# Fitting a helical minibinder to a phage tail assembly chaperone

This site on a phage tail assembly chaperone from Parasutterella poses a problem of mixed chemistry. Its helices present a broad surface of aromatic and aliphatic side chains, interspersed with polar and charged groups. A binder has to cover the greasy parts without stripping water from a charge and leaving it unpaired.

The target sequence: MTKYQDITVNGVTVRLYRLSAKQQHDIVNQYFFPITTQANELVNVIIRNPQNQIAIASAIAEAVNKFMPANKRDELIFKHLMPSVKVVAVGIEVEYCSTKGEITCEELNNIKSLYKITYEALKFNFEDFFTDWLNENKLS

The starting design, a three-helix minibinder of 82 residues: GLSDKEIDQIARETLSKLDIKYPDDYEKVQMLLLILGQAAKALEIIVRSGGKTPEDKEKIKALQDLIKILKRAIEILEERMQ

This is the structural model for those sequences.
């Protein structure tokens, strides 16, 4: 399993370190652990309305609005993900984001870069977790 | 279970609704990934705690459909972000 992944954002090399197993476990349990009402509500809409594509889509969009309050998203992003993210320049690593939430690189000090880096960090650490349950062999 | 065509249609309709409120595609992907993580964990819990009853099997199928819809929506956004 690779220790880190390099990506390019606005011409800058960003290094995404893999979170430890403990850090990943904590994120799964704090932010991915099902809140019985949201996941169950979506499941129930699908079960009760399998022919009503608009109702299913509306329920998913509504779940996006309710799933994680902005303060919980900020906590996940800045407390748990950003410490694993470095900016690499001329062989030197610096933190992408300070402990106070300040972005260290002007080219990346914008919302679009922040969201792209956040997305790539989530994908690098959790892509297998997200998709493992589509494998029919794990369900037998 | 939902067909691949139905999954694609629901994913595109979901994105149409999200596009009204969330102009940034990376933000939408982040939020969909978090719901995907919840759905994946919910499915894990049911399977590990038995998953034997007809009701459990119905929930498993619905969760798999939800995961496929979320994954398809993320794929569409990834194509848009390139």
């Amino acid at each position: 399993m690779t220790k880190y992944q390099d990506i390019t954002v606005n011409g800058v090399t960003v290094r995404l370190y893999r979170l430890s197993a403990k850090q990943q476990h904590d994120i799964v349990n704090q932010y991915f652990f099902p809140i019985t009402t949201q996941a169950n509500e979506l499941v129930n809409v699908i079960i009760r309305n399998p022919q009503n594509q608009i109702a299913i889509a509306s329920a998913i969009a509504e779940a996006v609005n309710k799933f994680m309050p902005a303060n919980k998203r900020d906590e996940l992003i800045f407390k748990h993900l950003m410490p694993s993210v470095k900016v690499v320049a001329v062989g030197i690593e610096v933190e992408y984001c300070s402990t106070k939430g300040e972005i260290t690189c002007e080219e990346l000090n914008n919302i679009k870069s922040l969201y792209k880096i956040t997305y790539e960090a989530l994908k690098f650490n959790f892509e297998d977790f997200f998709t493992d349950w589509l494998n029919e062999n794990k369900l037998s | 279970g939902l067909s691949d065509k139905e999954i694609d249609q629901i994913a595109r309709e979901t994105l149409s609704k999200l596009d009204i409120k969330y102009p940034d595609d990376y933000e939408k992907v982040q939020m969909l990934l978090l719901i995907l993580g919840q759905a994946a964990k919910a499915l894990e819990i049911i399977v590990r705690s038995g998953g034997k009853t007809p009701e459990d099997k119905e929930k498993i199928k619905a969760l798999q459909d939800l995961i496929k819809i979320l994954k398809r929506a993320i794929e569409i956004l990834e194509e848009r972000m390139q």

All structures and binding outcomes here are predictions, with no measurements behind them. Each mutant is made from the current lead, the best design so far, and compared with it.

## L34T

Binder Leu34, in helix 2, lies against target Phe32, Phe67, Met68 and Leu76. L34T is predicted to be neutral for binding. Threonine keeps Phe67 and Met68 but loses the others, and binder Ile35 and Ile69 also give up some packing. The contacts do not explain why this costs so little. The starting design remains the lead.

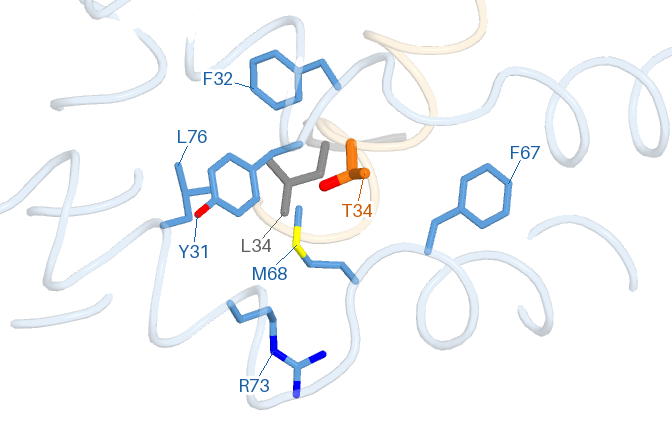
L34T, with the old side chain in gray, the new one in orange, and target residues including Phe32, Phe67, Met68 and Leu76 in blue. These views use one predicted model apiece and draw its polar contacts as dashes; the discussion ignores those that don't recur across predictions.

## V29W

Binder Val29, early in helix 2, touches target Tyr119. For V29W, the predicted outcome is essentially no change in affinity. Tryptophan also reaches target Leu122, while nearby binder residues gain some contacts and lose others. The larger ring seems to redistribute packing without improving it, and valine stays.

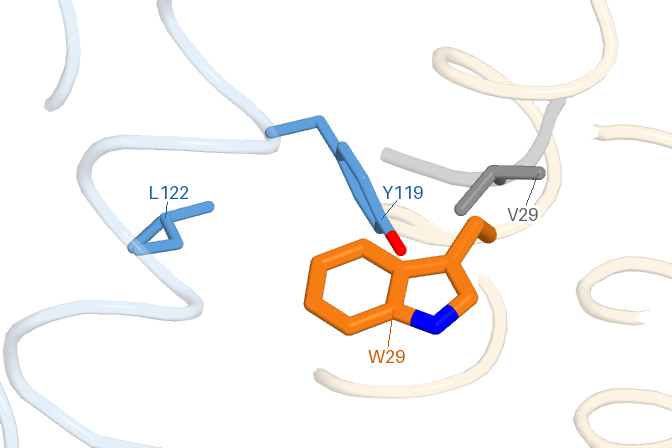
V29W beside target Tyr119 and Leu122.

## A40I

Further along helix 2, binder Ala40 meets target Phe129. The A40I mutant is predicted to bind about as well as the current lead. Isoleucine extends to target Phe130 and Trp133, a reasonable chemical match, but touching more aromatic surface brings no evident benefit here. The mutation is not kept.

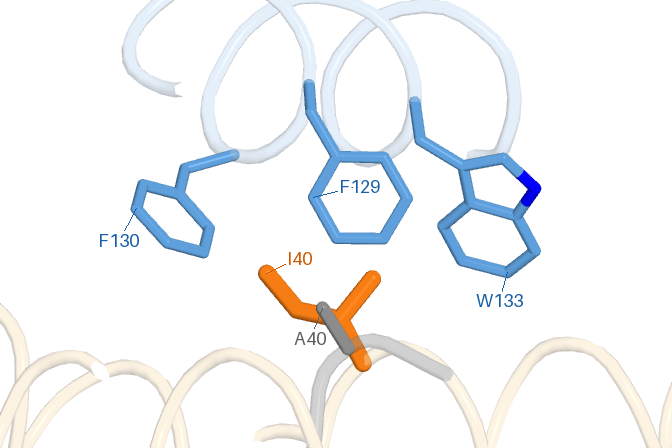
A40I with target Phe129, Phe130 and Trp133.

## A62D

Binder Ala62, in helix 3, sits against target Val43, Ile46 and Ile47. A62D is predicted to be unfavorable for binding. Aspartate retains only Ile47, and binder Glu58 loses its own contact with that residue. The likely trouble is that this aliphatic patch offers a carboxylate nothing in exchange for its lost water.

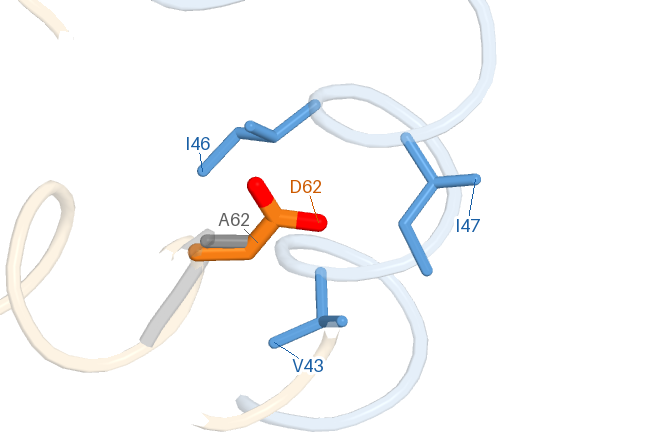
A62D facing target Val43, Ile46 and Ile47.

## I35K

Binder Ile35, in helix 2, nestles among target Ala63, Val64 and Phe67. For I35K, the predicted outcome is a large loss of affinity. The mutant cannot be placed reliably on the target, so there are no new contacts to interpret. Putting a charge into this hydrophobic cluster is probably incompatible with the original binding arrangement.

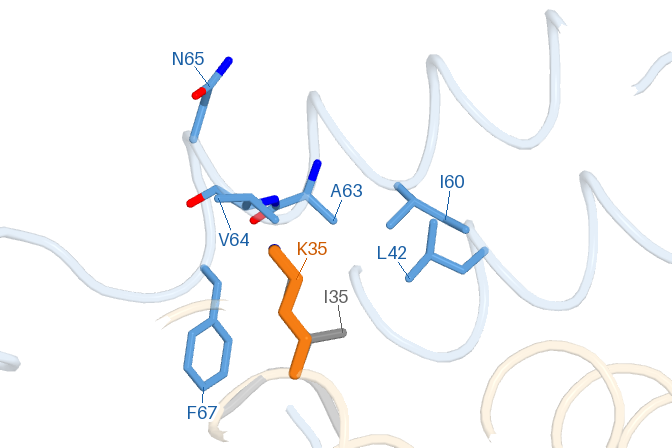
I35K laid onto the earlier design's pose, near target Ala63, Val64 and Phe67.

## M81E

Binder Met81, at the end of helix 3, only grazes target Tyr119. The M81E mutant is predicted to be a stronger binder than the current lead. Glutamate forms a salt bridge with target Lys112. Elsewhere, binder Ala40 picks up target Phe130, and binder Gln64 hydrogen-bonds to the backbone of target Trp133. The gain plausibly comes from trading an underused hydrophobic side chain for a complementary charge. M81E is carried forward.

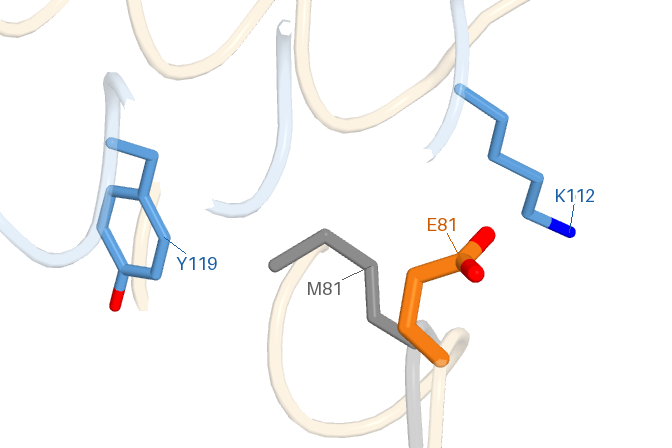
M81E with target Lys112 and Tyr119.

## K41Q on the M81E background

In this lead, binder Lys41 in helix 2 runs alongside target Val28, Phe33, Pro34 and Phe129. K41Q is computed to be unfavorable for binding. Glutamine holds only Phe33, and the contacts just gained by binder Ala40 and Gln64 disappear. Lysine's long hydrocarbon stem probably does packing work that the shorter amide cannot.

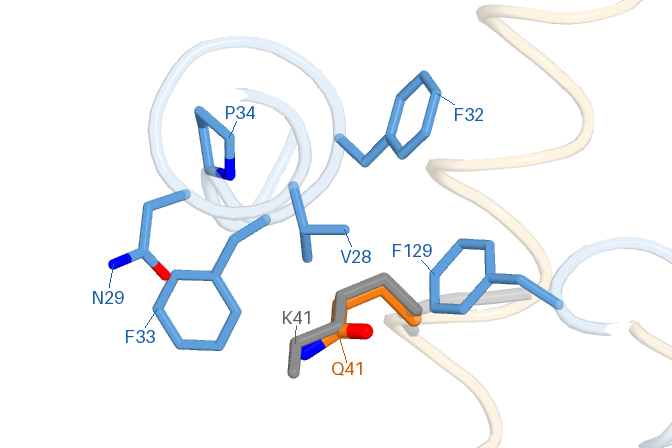
K41Q among target Val28, Phe33, Pro34 and Phe129.

## L32F

Binder Leu32, in helix 2, makes only glancing contact with target Ile60 and Val64. For L32F, the predicted outcome is a large gain of affinity. The ring settles against target Val64, Phe67 and Arg73, and the binder shifts on the target. Phenylalanine probably fills this space better, offering a flat face suited to both aromatic and arginine neighbors.

The shift may contribute too, because it rearranges the packing around the loop between helices 1 and 2. Binder Tyr22 now rests on target Asn65, and binder Glu27 on target Lys112 and Lys116, while binder Tyr26 leaves target Tyr115, Lys116 and Tyr119. The current lead now carries L32F and M81E.

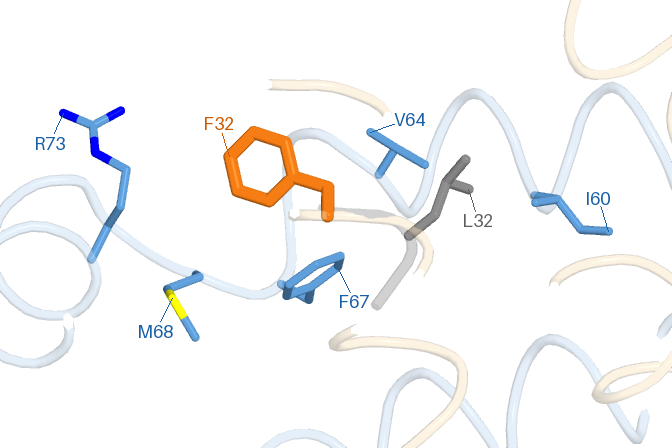
L32F with target Ile60, Val64, Phe67, Met68 and Arg73.

## D25E

Binder Asp25, in that loop, just brushes target Lys112. The D25E mutant is predicted to be a weaker binder than the current lead. Glutamate finds no stable partner and the pose shifts. Binder Tyr22 and Glu27 lose their newly acquired packing, and binder Tyr26 returns to target Tyr115 and Lys116. Since the charge is unchanged, side-chain length may matter to the shape of the loop.

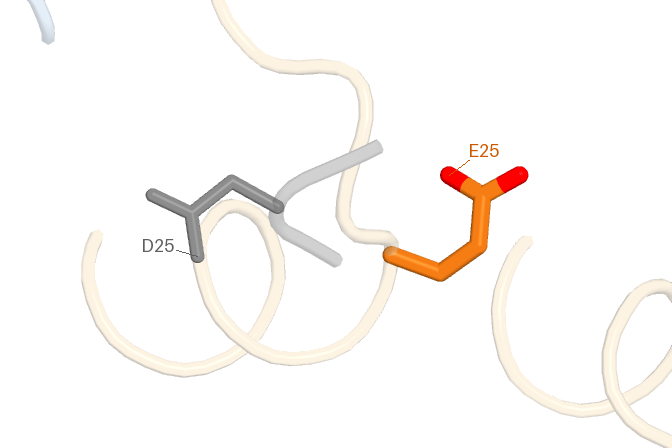
D25E, with the old binder laid onto the new pose and no target residue close enough to draw.

## K28M

Binder Lys28, in helix 2, leans on target Tyr115 and lies close to the like charge of target Arg73. K28M is predicted to be unfavorable for binding. Methionine keeps Tyr115 and removes the apparent repulsion, yet binder Lys41 loses a hydrogen bond to the backbone of target Glu127, and binder Ala42 loses target Phe130. The local contacts do not explain the result, though these distant losses might.

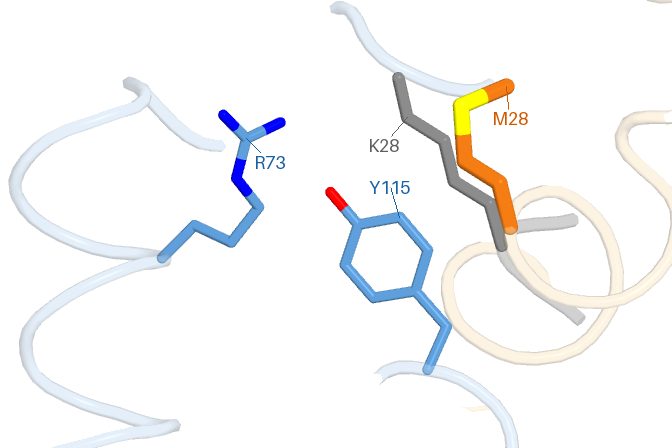
K28M beside target Arg73 and Tyr115.

## E13I

Binder Glu13, in helix 1, contacts target Ala57. For E13I, the predicted outcome is a large loss of affinity. Isoleucine still touches Ala57, but the binder moves, exchanging the recently gained packing of its Tyr22 and Glu27 for contacts through Asp24 and Tyr26. A branched hydrophobe may fit this position less well than a flexible acid, although the retained contact gives no clear reason for so large an effect.

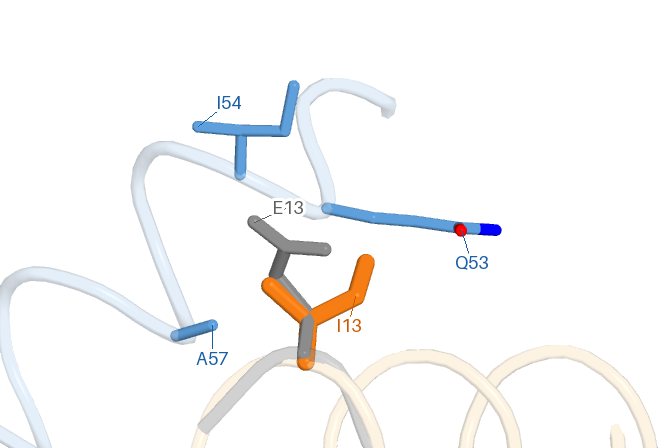
E13I near target Gln53, Ile54 and Ala57.

## E6S

Binder Glu6, early in helix 1, scarcely reaches target Gln53. The E6S mutant is expected to bind more weakly than the current lead. Serine gains a hydrogen bond to Gln53, but the pose shifts and binder Tyr22 and Glu27 again lose packing. Serine's lower helix propensity, or the loss of charge, may outweigh the new bond.

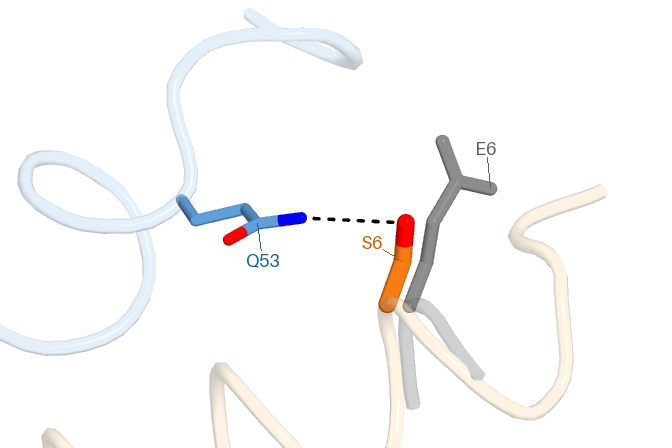
E6S next to target Gln53.

## K41Q on the L32F and M81E background

Since L32F, binder Lys41 has had different partners: it hydrogen-bonds to the backbone of target Glu127 and lies against target Phe130 and Leu134. Here K41Q is predicted to be strongly unfavorable for binding. Glutamine gives these up for target Phe33, and the binder shifts, losing the same packing around the loop. The penalty is greater than before, perhaps because lysine now uses its charged tip as well as its stem.

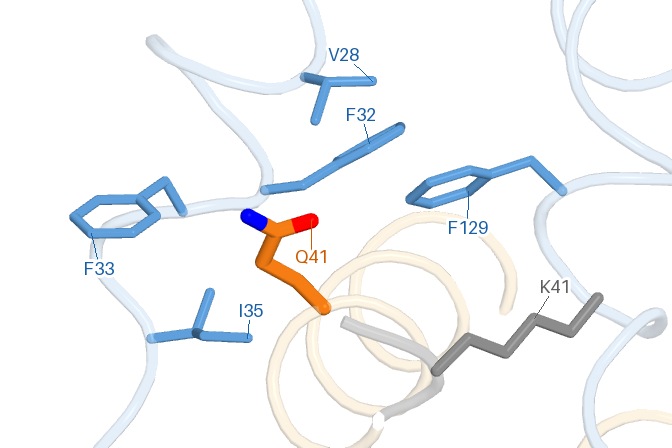
K41Q, with the old binder laid onto the new pose, near target Val28, Phe32, Phe33 and Phe129.

## K17I

Binder Lys17, in helix 1, stretches across target Ala57, Ser58 and Ala61 and hydrogen-bonds to Ser58. For K17I, the computed outcome is a large loss of affinity. Isoleucine keeps the alanines but loses Ser58 entirely, and the pose shifts at the expense of binder Tyr22 and Glu27. Lysine seems to suit this patch because it can both cover the methyl groups and reach the hydroxyl.

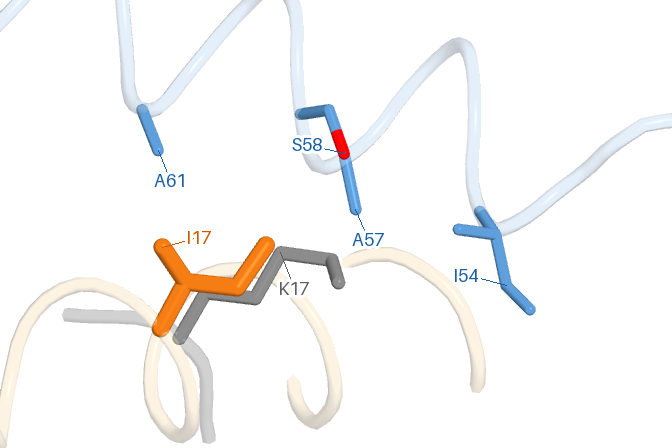
K17I with target Ile54, Ala57, Ser58 and Ala61.

## K41F

This mutation puts an aromatic ring in place of binder Lys41, which engages target Glu127, Phe130 and Leu134. The K41F mutant is predicted to be a much weaker binder than the current lead. Phenylalanine goes instead to target Val28 and Phe33, in a shifted pose with the same losses around the loop. Neither an amide nor a ring replaces lysine, which suggests that its reach, flexibility and charge matter in combination.

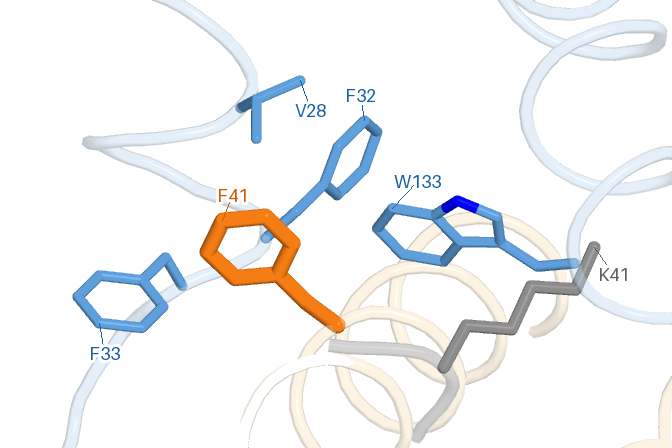
K41F, with the old binder laid onto the new pose, among target Val28, Phe32, Phe33 and Trp133.

## E78M

Binder Glu78, in helix 3, hydrogen-bonds to target Tyr119 and forms a salt bridge with target Lys123. E78M is predicted to be strongly unfavorable for binding. Methionine rests on Tyr119 but makes neither polar interaction. The binder shifts, and its Glu27 trades packing against target Lys112 and Lys116 for a salt bridge with target Arg73. The carboxylate at position 78 probably helps hold the binder in register.

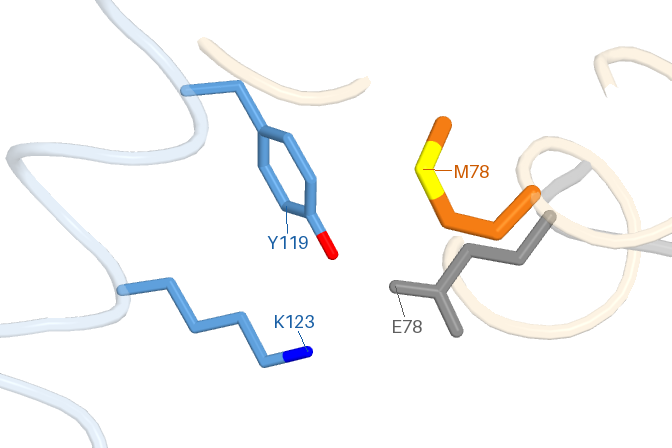
E78M beside target Tyr119 and Lys123.

## I46W

Binder Ile46, late in helix 2, touches target Phe33. For I46W, the predicted outcome is a loss of affinity. Tryptophan contacts target Asn40 and Val43 instead. Binder Glu44 gains target Trp133, but binder Glu27 and Leu36 lose some packing and binder Lys41 loses its hydrogen bond to the target backbone. The bulky ring may disturb how helix 2 sits along its length.

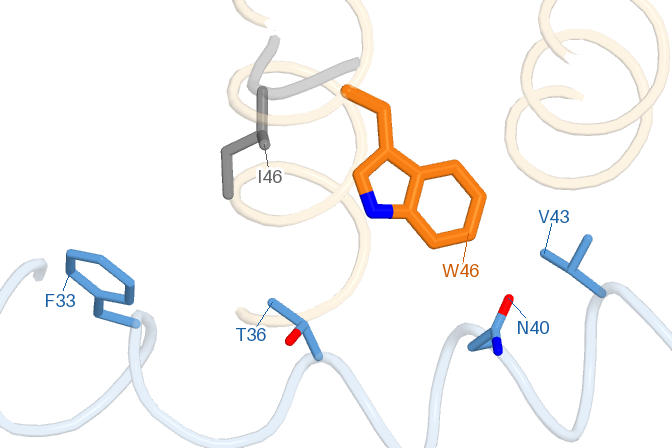
I46W with target Phe33, Thr36, Asn40 and Val43.

## The final design and what this target wants

The best design carries L32F and M81E, and is predicted to bind far better than the starting design, with a confidently modelled interface.

Its sequence: GLSDKEIDQIARETLSKLDIKYPDDYEKVQMFLLILGQAAKALEIIVRSGGKTPEDKEKIKALQDLIKILKRAIEILEEREQ

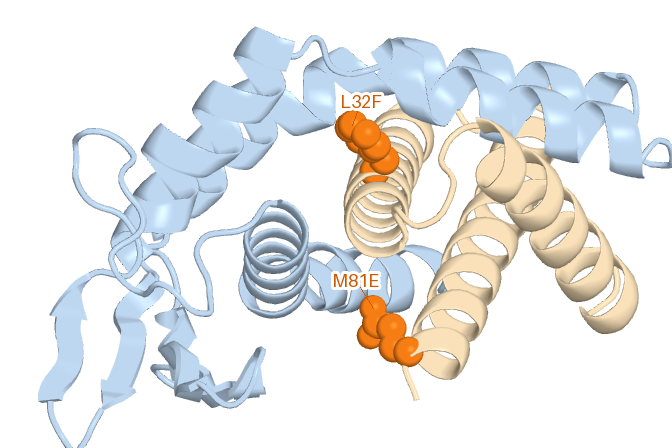
The final complex, with the target in pale blue, the binder in pale orange, and the side chains changed by L32F and M81E as orange spheres.

The predictions favor a hydrophobic center built on helices 2 and 3. Binder position 32 does better with phenylalanine than leucine, reaching target Val64, Phe67 and Arg73. Binder Ile35, which in the final pose meets target Phe32, Phe67 and Leu122, is best left nonpolar, as is binder Ala62 against target Ile46 and Ile47.

Around that center, they favor long, charged side chains with specific partners. Binder Lys17 and Lys41 combine packing with hydrogen bonds, to target Ser58 and the target Glu127 backbone respectively. Acids at the end of helix 3 complement the target's lysines: binder Glu78 pairs with target Lys123, and binder Glu81, first paired with target Lys112, meets target Lys116 in the final pose. Binder Glu6, Glu13, Asp25 and Lys28 are also worth keeping, though their direct contacts would hardly suggest it.

The predictions argue against placing charges on the hydrophobic patches, replacing paired charges with hydrophobes, or putting tryptophan at binder position 46. Extra bulk at binder positions 29 and 40 brings no predicted benefit in the starting design, so a new contact is best judged together with what happens across the rest of the interface.